Q: How does a nanobody grip a helical surface where small, nonpolar side chains lie among acidic ones? That is the problem at this site on the HrpF protein.

The target sequence is: MSIAQISLPKGVGPHAEKLFDAITQASNADELNRAGGKAEGFVLGLESTKAIKSQVAESLYVAYDDAASQRAAELA

The starting nanobody is: EVQLVESGGGVVQPGGSLRLSCAASGFNIEFFAMSWVRQAPGKGPEWVSSIYAVGDRTLYADSVKGRFTISRDNSKNTLYLQMNSLRPEDTALYYCAKEGIIRRALDYSSQGTLVTVSS

A model of the two together, with the target as the first chain:
């Protein structure tokens, strides 16, 4: 699943996609959890500064969490 | 399907010890932060301890520091809580929980095992 379908402010999309790719390409538990923490911080920062609404933030959280869960299963 | 099954609860005297186990299935605990939470009769849930996936870092509630030790064995997919120097106020239902990778709130939790500390 890609995050390209989520409507984001100008300039935010490329960074959101880099974080998504880091999750899907993680090679071990350490990398996966570090990538997840960065993605969480990114979404939290966007929401807390009101750059995105809570509904958009939830969409990002769900997309990142689905990707992380899928990657964890692949690495197992 | 994700399942967490605890064992090792029981009745012990003050100063005694117990070791709780939490066997996981449907996911590998290696990739997730895992926690113990307890709920005393008539009270809300109280976080006890967590072990992080990264570096196996551990954290403890002040009330249990120095007495409880969280650990895990990834090869057995099992989380442990060693409880020493037990006190009557440790009496509670103890359950283990899995945290999400992105949102670190509790994602899934078990039914629990009862620990009673009394004379």
């Amino acid at each position: 699943m890609s995050i390209a379908q989520i409507s984001l402010p100008k300039g935010v999309g490329p960074h959101a996609e880099k974080l998504f790719d880091a999750i899907t390409q993680a090679s071990n538990a350490d990398e996966l959890n570090r990538a997840g923490g960065k993605a969480e911080g990114f979404v939290l920062g966007l929401e807390s500064t009101k750059a995105i609404k809570s509904q958009v933030a939830e969409s990002l959280y769900v997309a990142y969490d689905d990707a992380a869960s899928q990657r964890a299963a692949e690495l197992a | 399907e994700v399942q967490l099954v605890e064992s090792g609860g029981g009745v012990v005297q003050p100063g005694g010890s117990l070791r709780l186990s939490c066997a996981a299935s449907g996911f590998n605990i290696e990739f997730f932060a895992m926690s113990w939470v307890r709920q005393a009769p008539g009270k809300g849930p109280e976080w006890v301890s967590s072990i992080y996936a990264v570096g196996d870092r551990t954290l403890y509630a002040d009330s249990v520091k120095g007495r409880f030790t969280i650990s895990r064995d990834n090869s057995k997919n099992t989380l442990y809580l060693q409880m020493n120097s037990l006190r009557p106020e440790d009496t509670a239902l103890y359950y283990c929980a899995k945290e999400g990778i992105i949102r670190r709130a509790l994602d899934y939790s078990s039914q629990g095992t009862l620990v009673t500390v009394s004379s």

A: It begins with binder F31, I101 and I102 against the helices and R103 paired with target E58. All structures and effects here are computed, with no binding measured. Numbering is sequential along each chain, not by an antibody scheme. Each candidate mutates the template, meaning the best design so far.

Q: With F31T, is binding tightened or loosened?

A: Loosened, the prediction says. The phenylalanine lies against target A29, A72, L75 and A76, and with threonine no reliable pose emerges. A small polar group probably cannot cover that nonpolar patch.

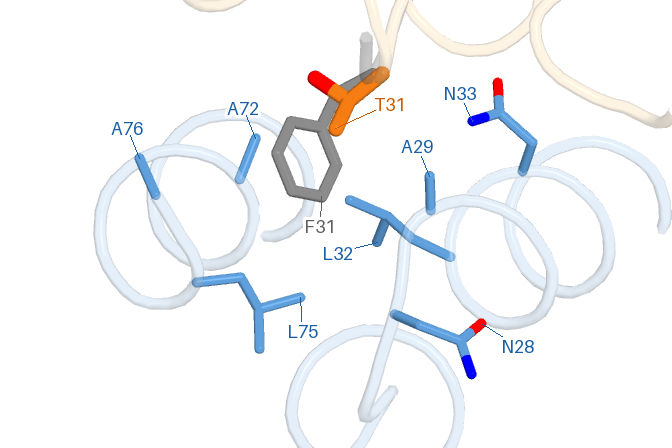
F31T is overlaid on the earlier pose near target A29, A72 and L75, with the old side chain gray, the new orange and target residues blue. Here and below, any dashes link polar atoms that lie close in one sampled model; the description keeps to bonds found in a majority of the models.

Q: True or false: with R104G, the binder no longer binds as well as the template.

A: True, it is predicted to bind less well. The arginine only grazes target N33 and E40, yet glycine leaves the placement uncertain. Lost charge or a floppier loop might be responsible.

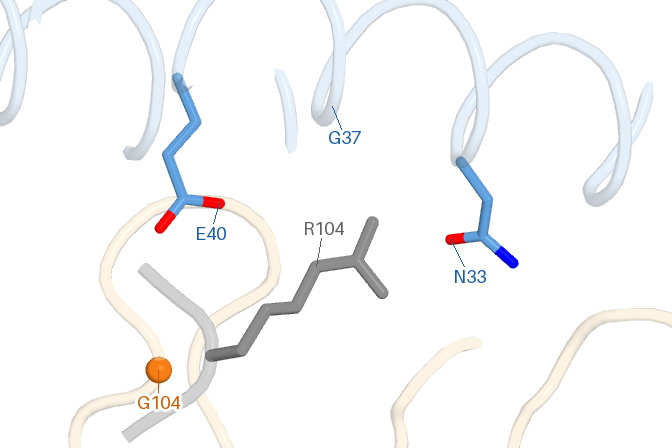
R104G is shown with target N33, G37 and E40.

Q: Is the binder improved by I101V?

A: It appears not; predicted binding worsens. Isoleucine rests on target L32, N33 and A68, while valine gives no dependable complex, perhaps because it is too short.

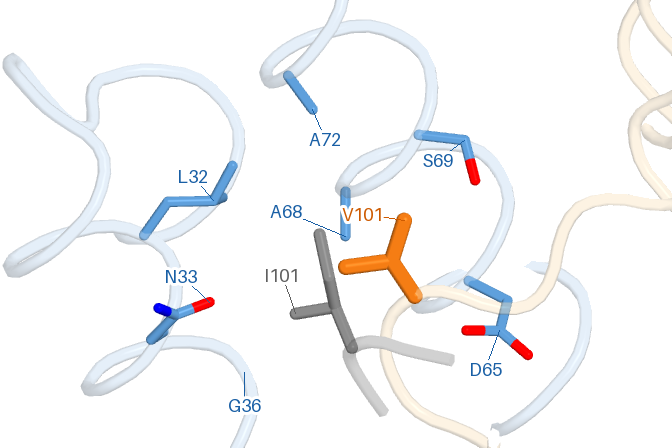
I101V is shown with target L32, N33 and A68.

Q: Is G100K likely to strengthen binding?

A: Yes, that is the prediction, and this becomes the template. Glycine has no lasting contact, whereas lysine lies against target D65, whose negative charge plausibly suits it. Binder I102 gains a backbone hydrogen bond to D65 but leaves target A68, and binder R103 gains packing and a backbone hydrogen bond with target E40.

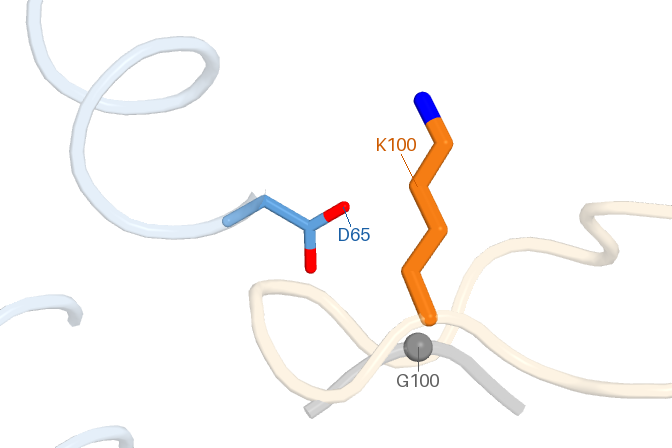
G100K is shown with target D65.

Q: Weaker or stronger: the binder with I101F?

A: Neither, as modelled, so isoleucine stays. The ring keeps the existing contacts and also reaches target S69 and A72, without evident benefit.

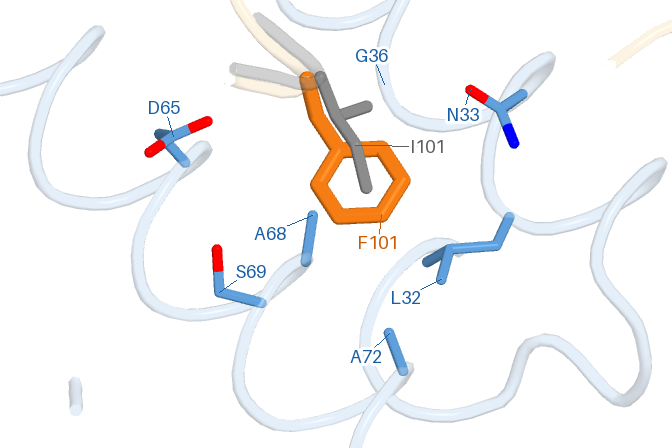
I101F is shown with target L32, S69 and A72.

Q: Does K100N tighten or loosen binding?

A: It loosens predicted binding greatly. With the lysine against target D65 replaced, no clear pose forms. Shorter and neutral, asparagine presumably lacks the reach or charge to engage that acid.

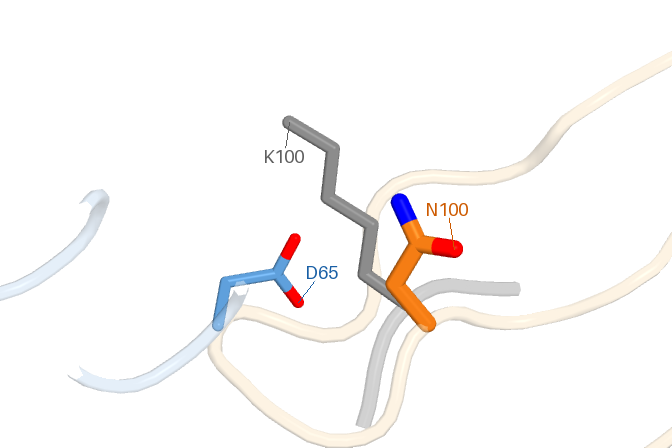
K100N is shown with target D65.

Q: True or false: A53Y/I102E binds less well than the template.

A: True, far less well in the prediction, with no settled placement. Binder A53 only brushes target N33, but I102 sits against target G36, E40, Y61, Y64 and D65. Glutamate may be repelled there, or the new tyrosine may crowd the interface.

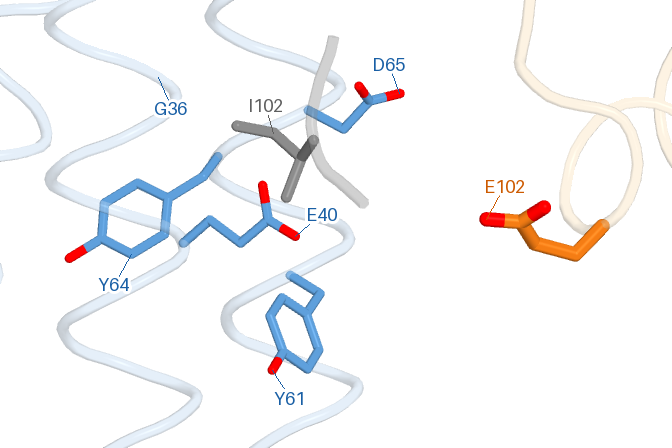
I102E is overlaid on the earlier pose near target E40, Y64 and D65.

Q: Is the binder improved by E30S/F32Y/I102V?

A: It appears so in the model, and all three enter the template. Binder position 30 still skims target A29, and position 32 still meets target A72. Valine trades target Y61 for A39. Binder F31 picks up target A76, and R104 gains a backbone hydrogen bond to target E40 as R103 lets go of it. A better fit or less negative charge could help, but no mutation is tested alone.

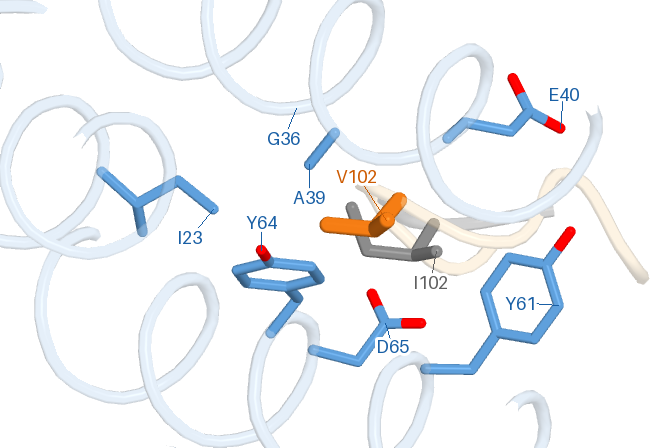
I102V is shown with target G36, A39 and Y61.

Q: Is S30K/F31L/R103W likely to strengthen binding?

A: No, it is expected to weaken it sharply, and the pose is uncertain. Binder S30 is peripheral, but the candidate gives up both the F31 ring and the R103 salt bridge to target E58. Either loss could matter.

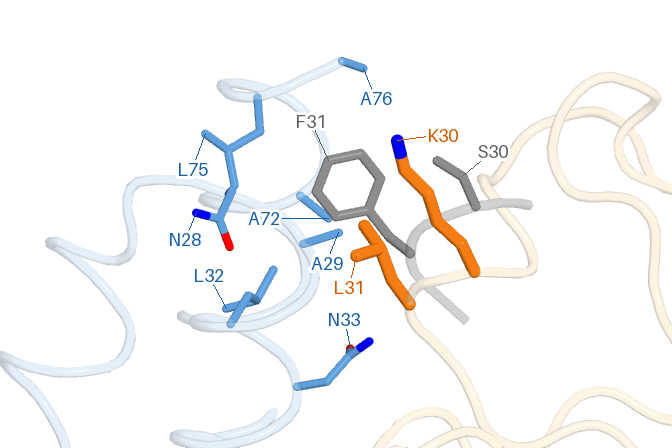
F31L and S30K are shown with target A29, A72 and L75.

Q: Weaker or stronger with R103E?

A: Much weaker, as computed, with no convincing complex. Arginine pairs with target E58, leans on Y61 and makes a backbone hydrogen bond to D65. Reversing its charge probably turns attraction into repulsion.

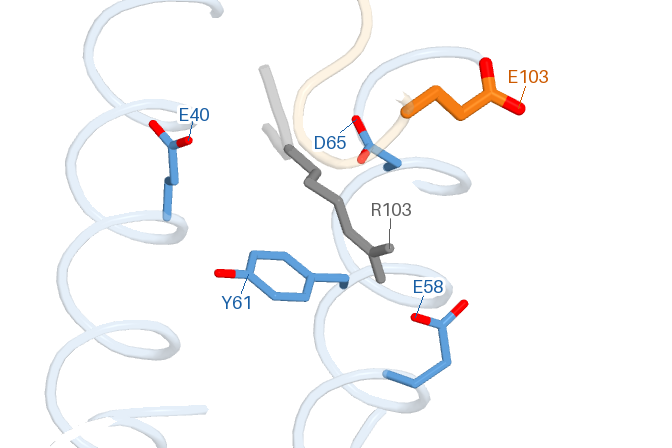
R103E is overlaid on the earlier pose near target E58, Y61 and D65.

Q: With Y32F/K100G/L106F, is binding tightened or loosened?

A: Loosened considerably, by prediction. Binder position 32 loses its steady hold on target A72, glycine hardly reaches target D65, and position 106 has no stable contact either way. This fits the earlier benefit of K100, though the effects cannot be separated.

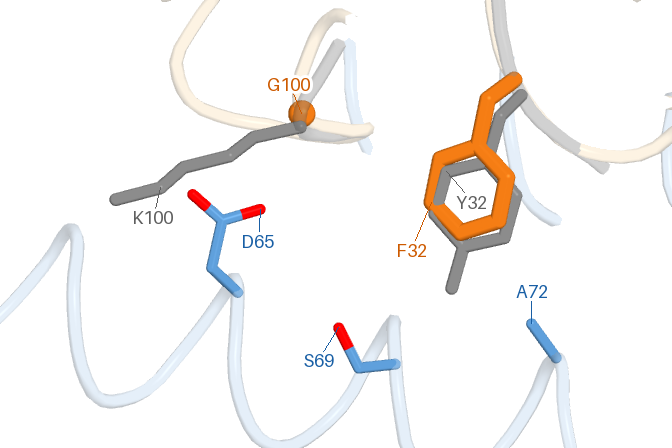
Y32F and K100G are shown with target D65, S69 and A72.

Q: True or false: V102Y binds less well than the template.

A: True, and the predicted loss is large. Valine nestles among target G36, A39, E40, Y64 and D65. Tyrosine yields no trustworthy pose, probably because its ring is too bulky for that space.

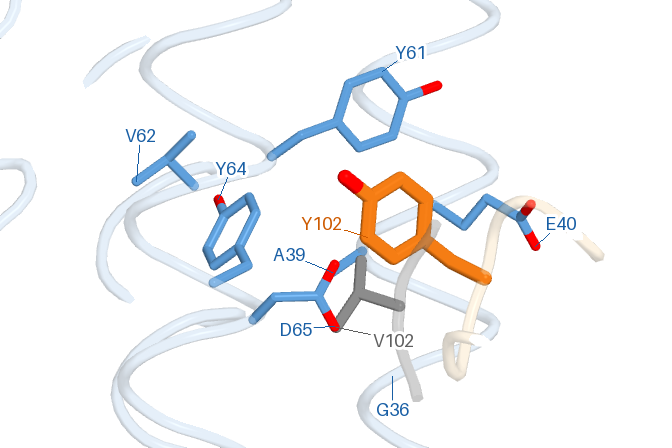
V102Y is overlaid on the earlier pose near target G36, A39 and Y64.

Q: Is the binder improved by Y32N/G55T/R104Y?

A: It appears not; modelled binding worsens greatly and the placement is unresolved. In the template, Y32 touches target A72, R104 has a backbone hydrogen bond to target E40, and G55 has no regular partner. Losing the ring or the charge may hurt, as may restricting the backbone at the glycine.

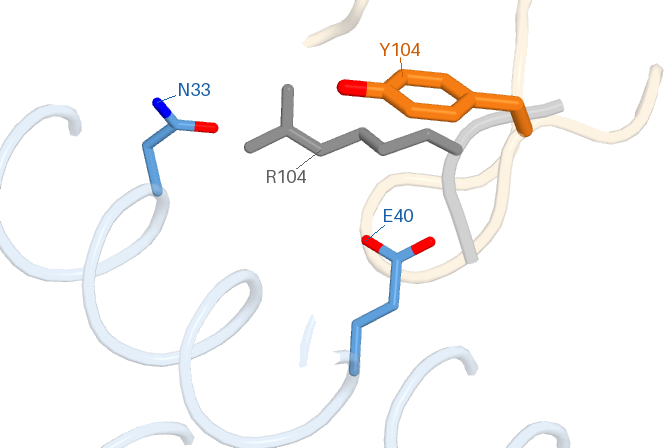
R104Y is shown with target N33 and E40.

Q: Is F31R likely to strengthen binding?

A: No, the prediction is far weaker binding with no firm pose. The ring covers target A29, L32, A72, L75 and A76, nonpolar side chains that presumably offer a charged group little compensation for shedding water.

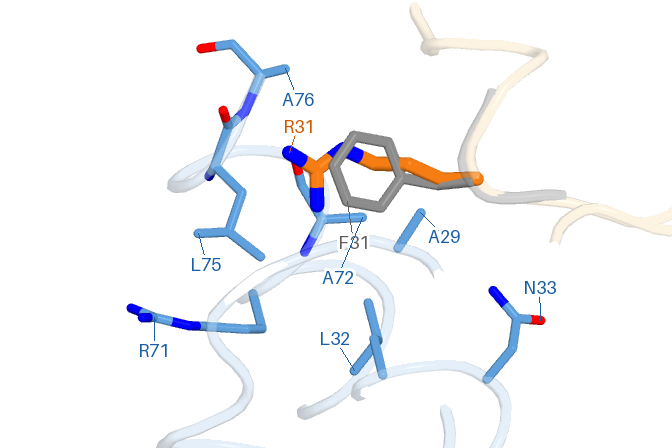
F31R is overlaid on the earlier pose near target A29, L32 and L75.

Q: Weaker or stronger with V54G/R104G?

A: Weaker, in the model. Binder position 54 goes from resting on target N33 to skimming A29 and D30, and position 104 loses its backbone hydrogen bond to target E40. Both glycines reduce contact and may loosen their loops.

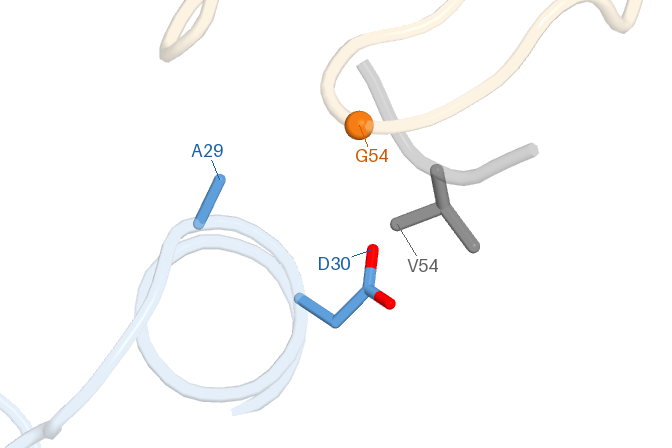
V54G is shown near target A29 and D30, with the old binder overlaid on the new pose.

Q: Does N28A/A105E tighten or loosen binding?

A: It tightens predicted binding, and both mutations join the template. The contacts do not explain why. Alanine only grazes target A76, where asparagine sits closely, and binder position 105 has no steady contact before or after. Binder R104 even loses its backbone hydrogen bond to target E40.

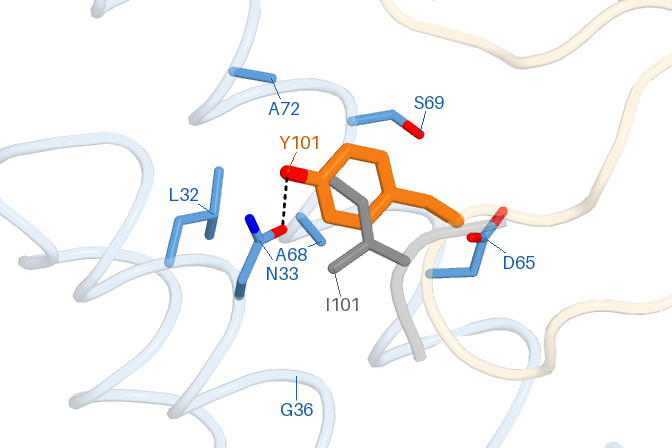
N28A is shown with target A76.

Q: True or false: Y32T/V102D/R104S binds less well than the template.

A: True, by a wide predicted margin, with no credible pose. The candidate removes the ring on target A72, puts an acid where valine meets target E40 and D65, and deletes the salt bridge that binder R104 makes with E40 in this template. All three may contribute.

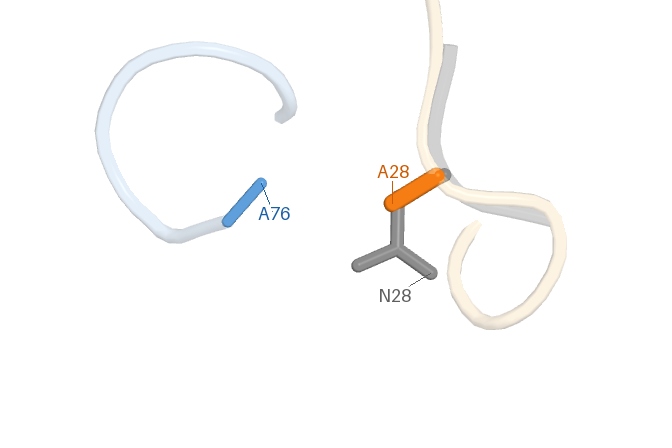
V102D and R104S are overlaid on the earlier pose near target E40 and D65.

Q: Is the binder improved by F31I/I101F?

A: It appears not; computed binding worsens greatly.

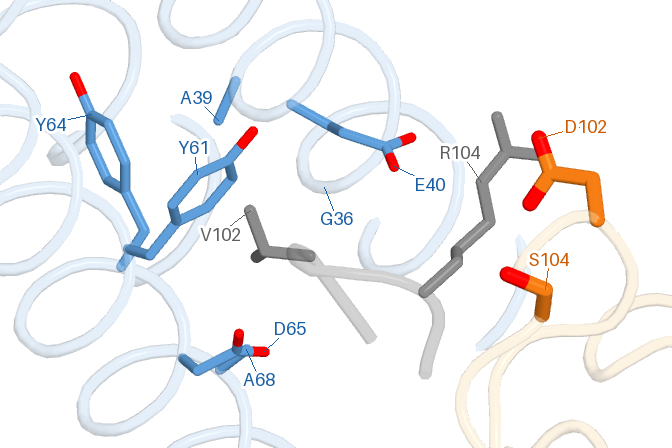

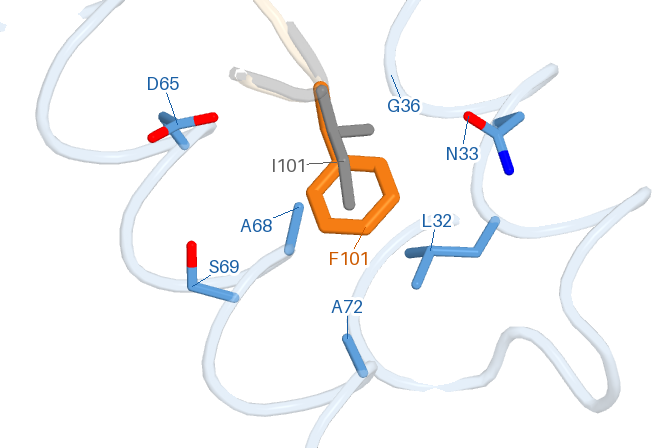

EVQLVESGGGVVQPGGSLRLSCAASGFAISFYAMSWVRQAPGKGPEWVSSIYAVGDRTLYADSVKGRFTISRDNSKNTLYLQMNSLRPEDTALYYCAKEKIVRRELDYSSQGTLVTVSS

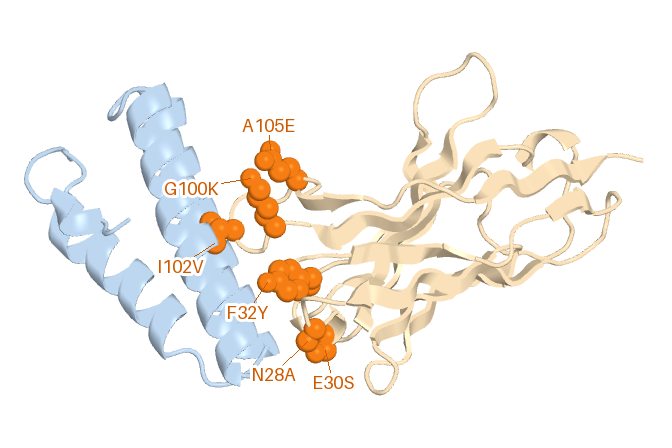